Notes on designing a minibinder against an ESAT-6-like protein

The most distinctive residue of this site is a tryptophan, the only one in the target, set in the loop between two long helices. The target is an ESAT-6-like protein from Bacillales, and this tryptophan belongs to the Trp-X-Gly motif for which the wider WXG100 family is named.

Target sequence: MAQHIDAKPEELRGSADRYMKASENTESVIGDLDTEKGFLLDSWKGAAQEAFVSQYEELRPSFVQMKELAAQISEQLRQSANAIEENDANIASRIRG

That residue is W44, at one end of a long helical surface. Along the surface run nonpolar side chains such as V29, L33, L59, F63, M66 and I73. Toward the other end the character changes, with R18, Y19 and the loop residue H4. A binder lying along it must therefore suit greasy, aromatic and charged neighbors at once.

Starting sequence, an 81-residue minibinder: SSSSSSLTEDLKELQKKMKQIFFKILHAISSDGDDDEAVEEASREMKDASSDEDFDEVFDVVLVVFISAIFRRFRRRRRRS

Backbone model:
Amino acid sequence: MAQHIDAKPEELRGSADRYMKASENTESVIGDLDTEKGFLLDSWKGAAQEAFVSQYEELRPSFVQMKELAAQISEQLRQSANAIEENDANIASRIRG
Amino acid sequence: SSSSSSLTEDLKELQKKMKQIFFKILHAISSDGDDDEAVEEASREMKDASSDEDFDEVFDVVLVVFISAIFRRFRRRRRRS
């Protein structure tokens, strides 16, 4: 059985911040590698530089997917935190009221 | 309704896709063979990860291993010429 959703909204938002930071870090790495690839393609290069460009092109879609999924997970965690807060407020109102 | 159950299933699906991408990246890195034990440990942690705290740990390890491998490849190729 998967864990039930009794996590506190602030914990979920903390996790969402971590996933968004991971997405941003991944995007920064992609940018740096894109820049290096561009320099290598503009400069004359040997077989070793061609091997780097080929391997990076193979991996780039995976890095893009990692960036996008981390952002999607962050958004899902924020929505879960919002939903829990709304539900908890409704339950507390009924009990105290 | 089933909003909390549906959100949990959506999150698990996204995390499963993330695991698949992490394994693909680690496999590509490990083809150089230098950090097999670190890659094996990271793969085991990703396989067992089931919470956002577990994925936070896995993210950090994967990024460190990847960045280190990239810098080693750049440094080795440049130093040889």
């Amino acid at each position: 059985m998967a864990q039930h959703i009794d996590a506190k909204p602030e914990e979920l938002r903390g996790s969402a911040d971590r996933y968004m930071k991971a997405s941003e870090n991944t995007e920064s790495v992609i940018g740096d590698l894109d820049t290096e690839k561009g320099f290598l393609l503009d400069s004359w290069k040997g077989a070793a530089q061609e091997a780097f460009v080929s391997q990076y092109e193979e991996l780039r879609p995976s890095f893009v997917q990692m960036k996008e999924l981390a952002a999607q997970i962050s958004e899902q965690l924020r929505q879960s935190a919002n939903a829990i807060e709304e539900n908890d407020a409704n339950i507390a109102s009924r009990i105290r009221g | 309704s089933s909003s909390s159950s549906s959100l949990t299933e959506d999150l698990k699906e996204l995390q499963k896709k993330m695991k698949q991408i992490f394994f693909k990246i680690l496999h590509a890195i490990s083809s150089d063979g230098d950090d097999d034990e670190a890659v094996e440990e990271a793969s085991r942690e990703m396989k067992d990860a089931s919470s956002d705290e577990d994925f936070d740990e896995v993210f950090d390890v994967v990024l460190v291993v990847f960045i280190s491998a990239i810098f080693r490849r750049f440094r080795r190729r440049r130093r040889r010429s």

In the starting model, helices 1 and 3 of the binder made the contacts. Binder L14, M18, I21 and I25 lined one side of the target's nonpolar strip, while binder F55, D56, F59 and F66 covered Y19, R18, A22 and L33. Structures and outcomes alike were computed, not measured in any experiment, so whether any of these designs really binds is unknown. Each design below was compared with the template, the best design so far. Try to guess each result before reading it.

1. The first design carried two mutations in helix 3, E to D at position 53 and F to I at position 74. In the template, E53 brushed target R18, and F74 lightly touched E36 and F52. The design scored level with the template, which was kept. D53 lost its touch on R18, as might be expected of a shorter acid, while I74 settled against F52. One nonpolar side chain had replaced another there, which probably explains why so little changed.

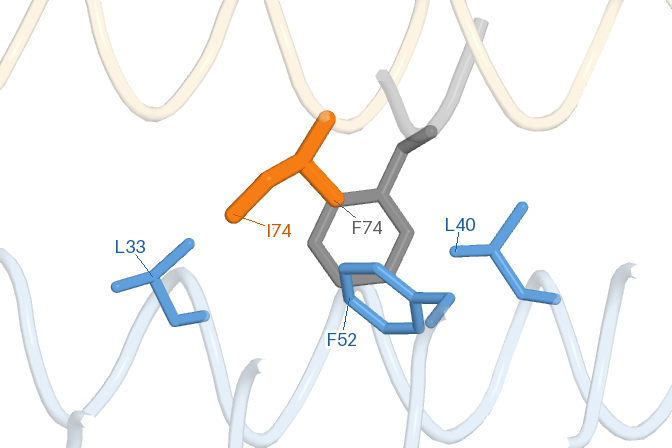
Close-up of F74I, with the old side chain in gray, the new one in orange and target residues L33, L40 and F52 in blue. Only one of the repeated predictions is pictured each time, with dashes for its possible hydrogen bonds; only those that persist from model to model count as bonds in the text.

2. Next came S to T at position 51, in the loop before helix 3, and S to Q at position 81, the last residue of the chain. Neither serine had a steady contact with the target. The pair was predicted to be tolerated, with no real gain or loss, and the template stayed. T51 grazed Y19 and Q81 touched nothing. Polar residues had replaced polar residues away from the main contacts, so a flat result is unsurprising.

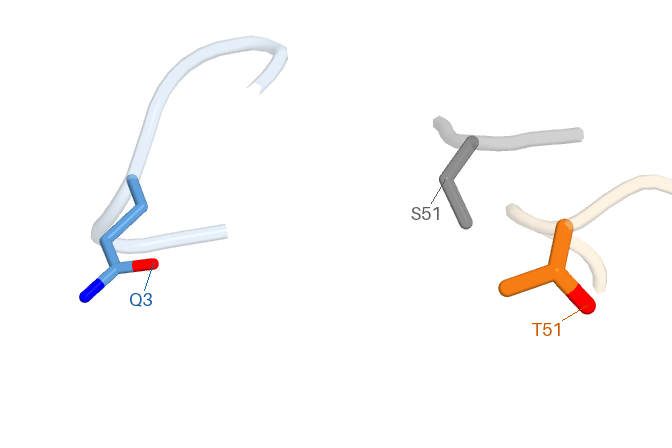
Close-up of S51T, with target residue Q3 drawn.

3. This design combined K to Q at position 12 in helix 1 with A to V at position 69 in helix 3. Both positions lacked steady target contacts. Its score matched the template's, which was not replaced. Q12 and V69 still made no steady contact; the only shift was that L33 of the target was now met by binder F71 instead of F66. With nothing at stake at either site, the mutations probably had little to act on.

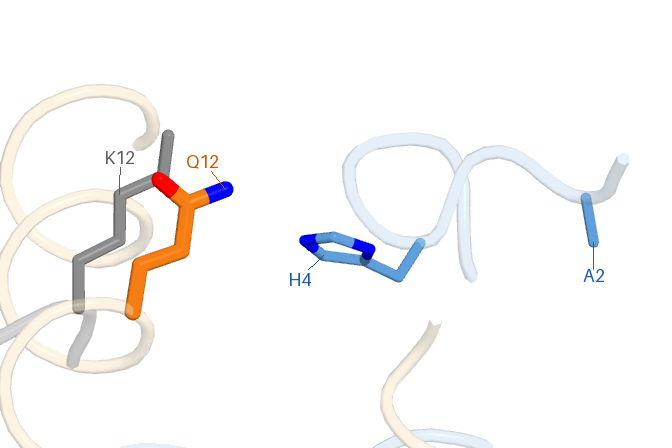
Close-up of K12Q, with target residues A2 and H4 drawn.

4. Here A became T at position 28, in helix 1, and R became G at position 78, near the end of helix 3. A28 lay against target L59, and its backbone hydrogen-bonded to Q55; R78 had no steady contact. The design was computed to be neither favorable nor unfavorable, and the template was retained. T28 kept L59 but the backbone bond to Q55 was gone, while G78 brushed W44. The contacts do not show why the lost bond cost nothing.

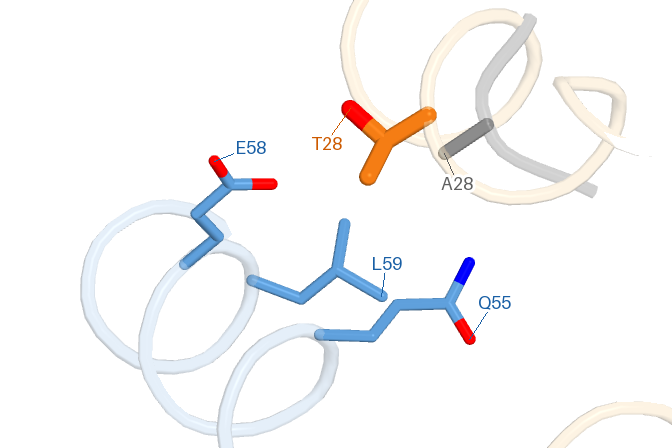
Close-up of A28T, with target residues Q55, E58 and L59 drawn.

5. Two larger aromatic residues were introduced together: K to Y at position 24 in helix 1 and F to W at position 66 in helix 3. K24 had only grazed S62, whereas F66 sat against L33 and F63 of the target. This design is expected to be a weaker binder, and it was not carried forward. Neither new side chain could be placed reliably in the model. Tryptophan's extra bulk may not have fitted at position 66, but Y24 arrived with it, so the blame cannot be assigned.

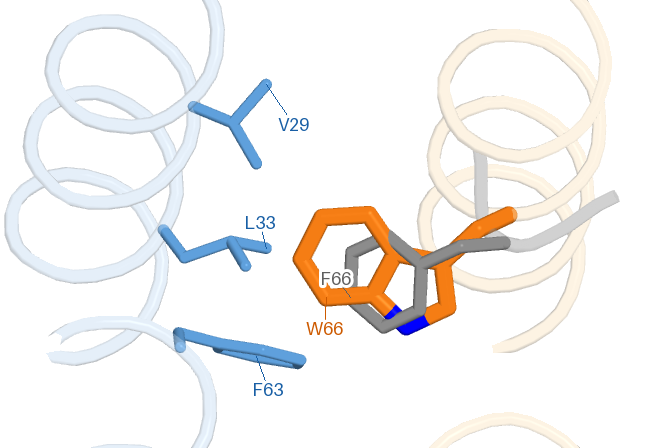
Close-up of F66W, with target residues V29, L33 and F63 drawn.

6. A single mutation followed, D to A at position 52, at the start of helix 3. D52 hydrogen-bonded to target S15. The score was about equal to the template's, so the template stood. Alanine's side chain cannot make that bond, though the model around A52 was too uncertain to read in detail. The computed result suggests that this one polar contact contributed little in this template.

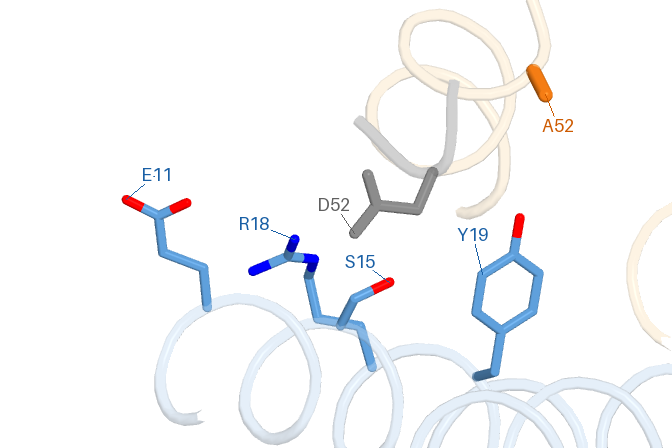
Close-up of D52A, with target residues E11, S15, R18 and Y19 drawn.

7. Helix 1 was then altered by L to V at position 14, along with S to D at position 51 in the loop. L14 rested on target Q72 and I73, and S51 had no steady contact. The pair scored below the template and was set aside. No dependable placement was obtained for either new residue. Valine is shorter than leucine and may have filled the space beside I73 less well, though the added charge at position 51 was not tested separately.

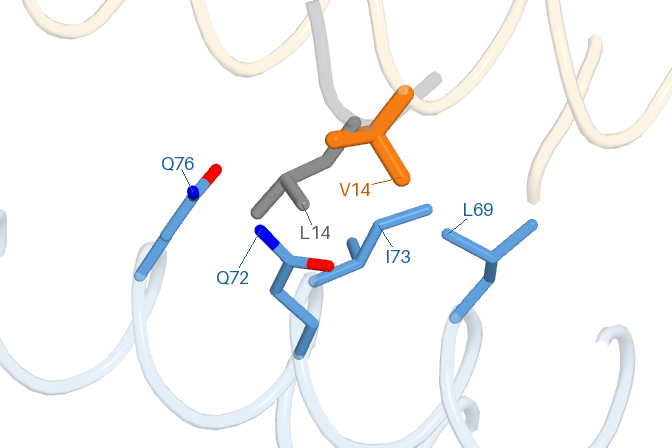
Close-up of L14V, with target residues L69, Q72, I73 and Q76 drawn.

8. Three mutations in helix 1 came together: T to E at position 8, A to I at position 28 and I to L at position 29. T8 and I29 had no steady contacts, while A28 met L59 and bonded through its backbone to Q55. The design scored above the template and replaced it. I28 kept the backbone bond and now covered Q55, E58 and L59; L29 brushed Q55 and L59; E8 still reached nothing. The whole pose also shifted. More nonpolar surface near L59 is a likely contributor, but the three effects were not separated.

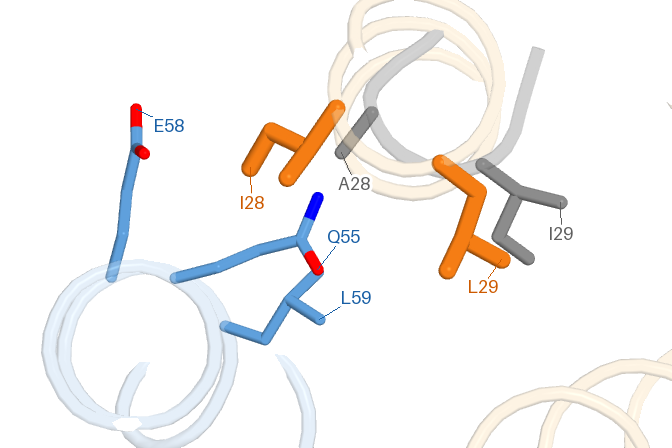
Close-up of A28I and I29L, with target residues Q55, E58 and L59 drawn.

9. In the new template, S4 near the start of helix 1 touched nothing, and D56 in helix 3 formed a salt bridge with target R18 while lying against Y19. The mutations were S to L at position 4 and D to L at position 56. Together they were predicted to be advantageous, and this design became the template. L4 found I84, and L56 covered both R18 and Y19. The salt bridge was lost, yet leucine offers a nonpolar surface to the ring of Y19, which may have more than compensated. How much L4 added is unknown.

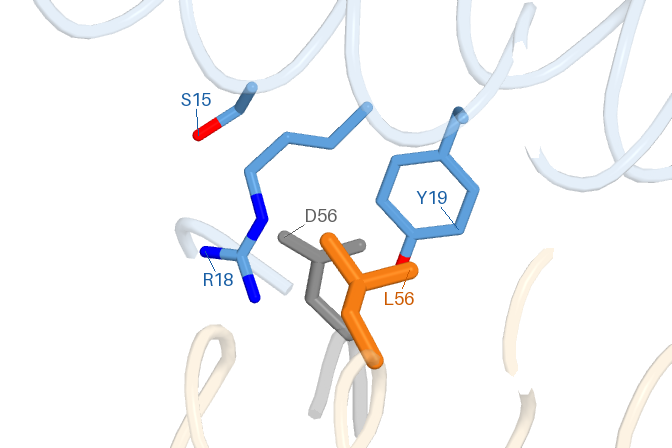
Close-up of D56L, with target residues S15, R18 and Y19 drawn.

10. Position 67, in the middle of helix 3, was changed from I to M. I67 lay against target V29. The change was predicted to be tolerated, without improvement, and the template was unchanged. M67 held the same contact with V29. Both side chains are nonpolar and of similar size, which fits the even result.

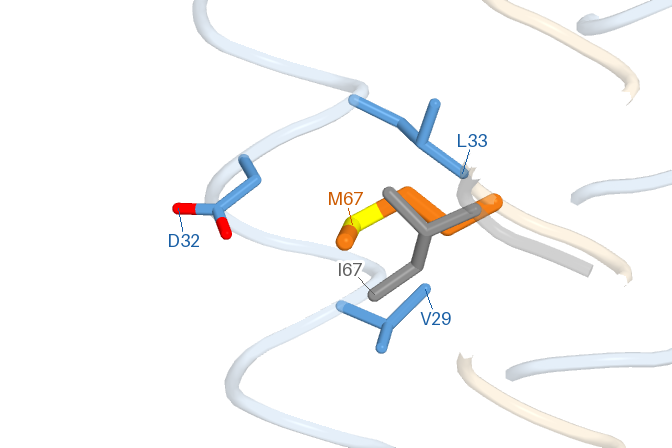
Close-up of I67M, with target residues V29, D32 and L33 drawn.

11. Another single mutation in helix 3 was F to I at position 59. F59 had covered target A22 and M66. The modelled interaction got stronger, and the design was carried forward as the template. I59 kept both contacts and added Y19. Elsewhere, binder E8 now hydrogen-bonded to H4. A more compact nonpolar side chain may simply suit this spot better than a large ring, and since the mutation stood alone, the gain belongs to it.

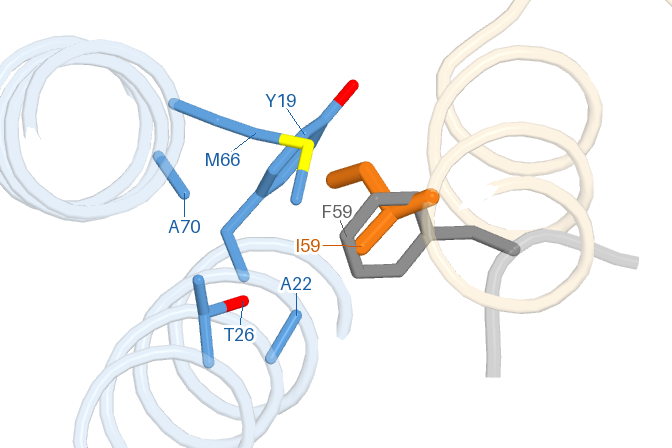
Close-up of F59I, with target residues Y19, A22, T26, M66 and A70 drawn.

12. This design paired D to Y at position 10, in helix 1, with L to F at position 56, in helix 3. D10 had only grazed target Q76, while L56 lay across R18 and Y19. The combination was computed to be highly unfavorable, far below the template, which was kept. Oddly, Y10 gained a firmer contact with Q76, and F56 held both R18 and Y19. E8 and L11 of the binder lost H4, but that alone does not clearly explain so large a drop.

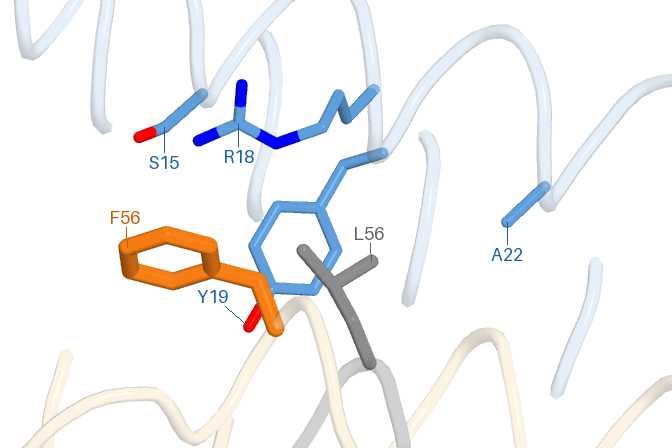
Close-up of L56F, with target residues S15, R18, Y19 and A22 drawn.

13. K to Q at position 12 returned, this time with F to A at position 66. K12 still had no steady contact, whereas F66 now lay among L33, Y56, L59 and F63 of the target. The design is expected to be a stronger binder than the template, and it took its place. The side chain of Q12 hydrogen-bonded to the backbone of target M1, and A66 kept only F63. Less bulk at position 66 may have eased the fit between the helices, but the new bond at M1 came at the same time.

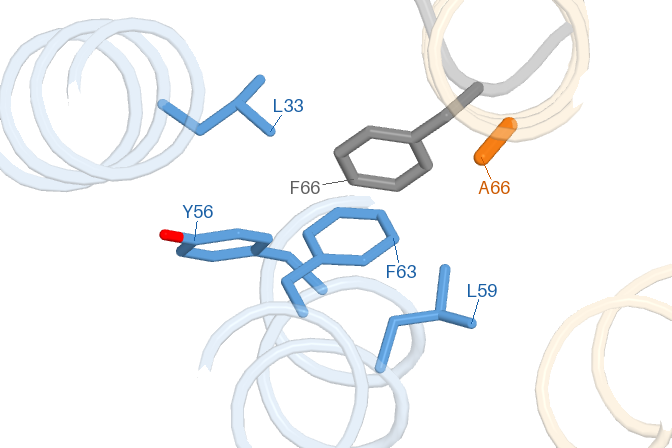
Close-up of F66A, with target residues L33, Y56, L59 and F63 drawn.

14. The loop before helix 3 was revisited with S to T at positions 50 and 51. Both serines brushed target Q3. The result was level with the template, which remained in place. Both threonines brushed Q3 just as before, and binder F71 lost its contact with E36. Threonine keeps serine's hydroxyl and adds only one methyl group, so a small effect is reasonable.

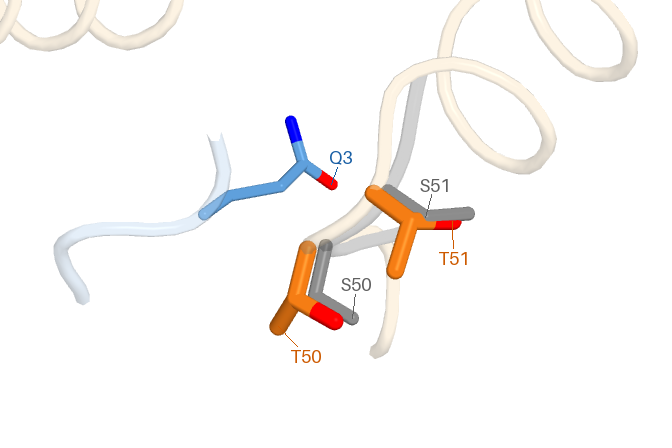
Close-up of S50T and S51T, with target residue Q3 drawn.

15. Helix 1 received D to E at position 10 and I to N at position 25. D10 rested on target Q76, and I25 sat among L59, S62, F63 and M66. The pair was predicted to be severely damaging, and the template was not replaced. N25 gained a hydrogen bond to S62 and kept L59 and F63, but lost M66; E10 only grazed Q76. A polar side chain is a poor match for such a nonpolar pocket, a likely part of the loss, though E10 may share it.

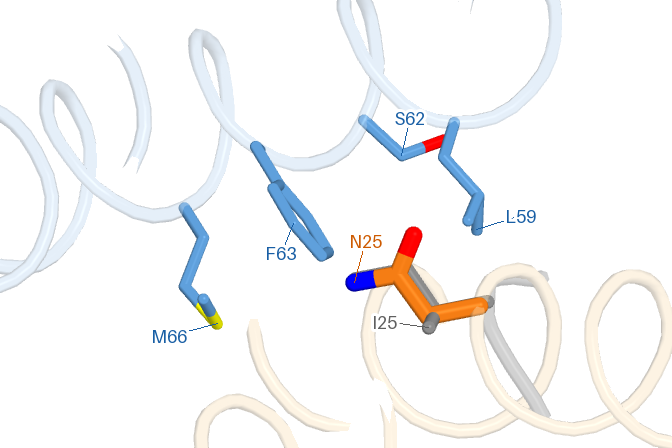
Close-up of I25N, with target residues L59, S62, F63 and M66 drawn.

16. Three mutations in helix 3 were tried at once: F to W at position 55, L to I at position 56 and I to Y at position 67. F55 faced target Y19, L56 covered R18 and Y19, and I67 met V29. The design scored below the template and went no further. All three new residues kept their old contacts, and Y67 even added L33. Losses appeared elsewhere: D10 left Q76, F71 left F52 and F74 left A48. Which mutation caused them cannot be told.

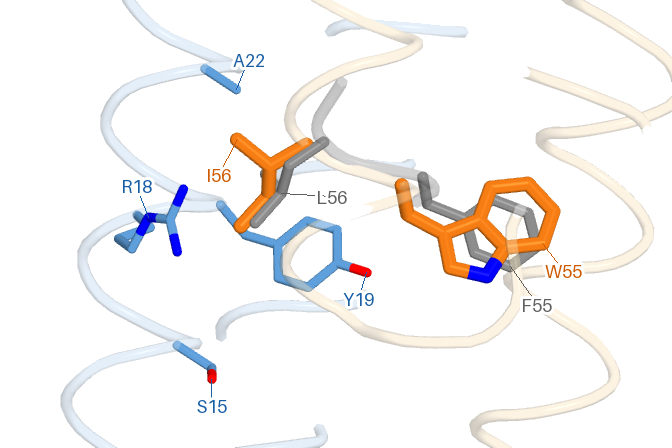
Close-up of L56I and F55W, with target residues S15, R18, Y19 and A22 drawn.

17. Position 56 was then tested alone, L to A. L56 lay against target R18 and Y19. Alone, this mutation was computed to be unfavorable, and the template held. A56 still touched both residues, but alanine offers far less nonpolar surface, which probably weakened the modelled contact. Binder D52 also lost its hydrogen bond to Y19, and E8 its bond to the backbone of Q3.

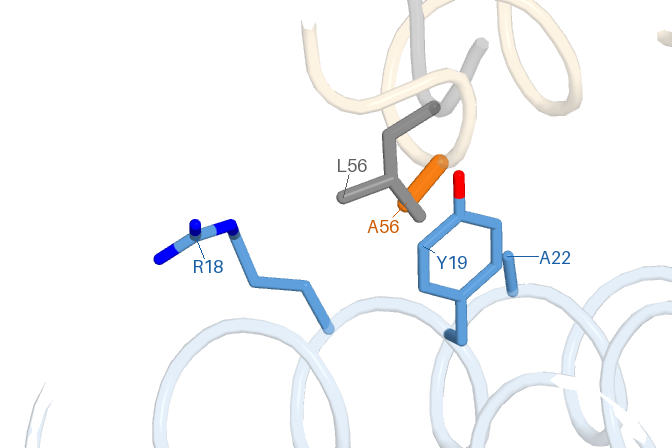
Close-up of L56A, with target residues R18, Y19 and A22 drawn.

18. This design joined K to L at position 24, in helix 1, with L to M at position 63, in helix 3. K24 merely brushed target S62 and Q65, while L63 was well buried against T26, V29, F63 and M66. No meaningful change in score followed, and the template was kept. L24 still grazed S62, and M63 held all four of the old contacts. Exchanging one flexible nonpolar side chain for another at position 63 appears to have been neutral.

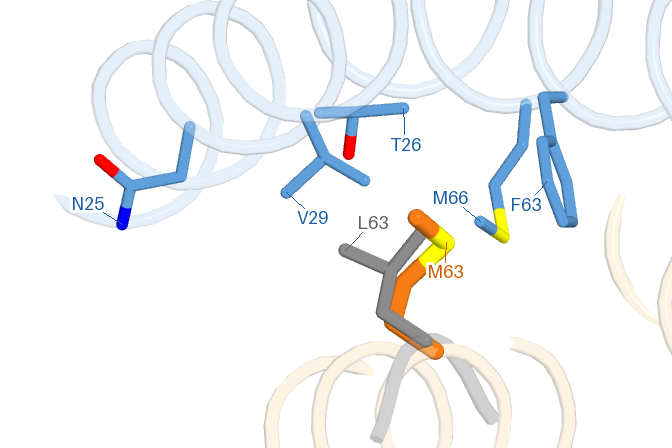
Close-up of L63M, with target residues N25, T26, V29, F63 and M66 drawn.

19. The last mutation was R to V at position 73, toward the end of helix 3. R73 lay over target A51 and Q55 and hydrogen-bonded to Q55. The score was again about the same, so the template was not displaced. V73 kept A51 but gave up Q55 and its bond. Valine's nonpolar contact with A51 may have offset that loss.

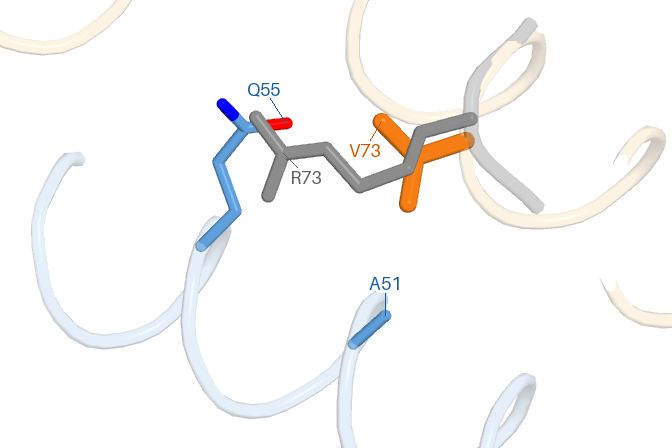
Close-up of R73V, with target residues A51 and Q55 drawn.

The best design overall was therefore the thirteenth, which scored far above the starting one. It carries S4L, T8E, K12Q, A28I, I29L, D56L, F59I and F66A.

Final sequence: SSSLSSLEEDLQELQKKMKQIFFKILHILSSDGDDDEAVEEASREMKDASSDEDFLEVIDVVLVVAISAIFRRFRRRRRRS

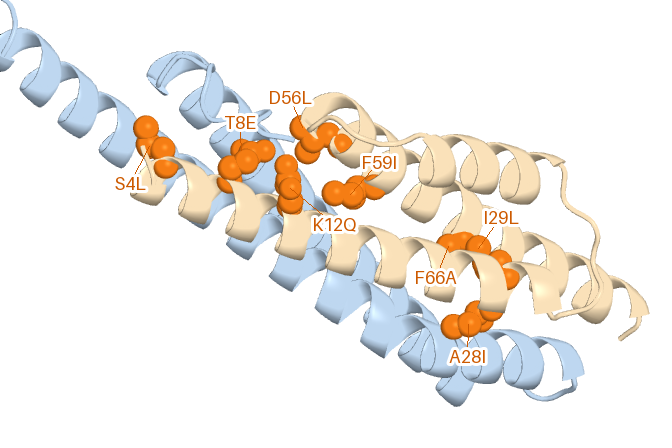
The whole final complex, with the target in pale blue, the binder in pale orange and the side chains that differ from the start as orange spheres.

What does this target want from a binder? Along its central strip, the predictions favor nonpolar side chains from both helices. Binder I25, among L59, S62, F63 and M66, is best kept nonpolar, though asparagine was tested there only alongside a change at position 10. L14 appears worth keeping beside Q72 and I73, with similar doubt about its partner mutation. Position 63 accepted leucine or methionine, and position 67 isoleucine or methionine, so the exact nonpolar shape seems less critical there.

Near R18 and Y19, the predictions favor leucine at position 56. Alanine was worse on its own, while phenylalanine and isoleucine each lost in company. Aspartate's salt bridge with R18 was given up in a design that improved, so a charge pair is not automatically the best answer to an arginine. At position 59, compact isoleucine was clearly preferred to phenylalanine.

Size matters elsewhere too. Position 66 seems to want a small residue facing F63, and position 28 a larger aliphatic one over E58 and L59, although both gains came with other mutations. At the target's first residues, E8 and Q12 supply polar contacts to the stretch from M1 to I5, a plausible but unisolated benefit. D10, beside Q76, is safest left alone, since both designs that changed it fell far behind, each with a second mutation.

The predictions advise against adding aromatic bulk without checking the fit, trimming leucine at position 56, or placing polar groups in the nonpolar strip. They also caution against counting contacts as proof: several losing designs kept nearly all of theirs, and the loss of single hydrogen bonds at positions 52 and 73 changed little.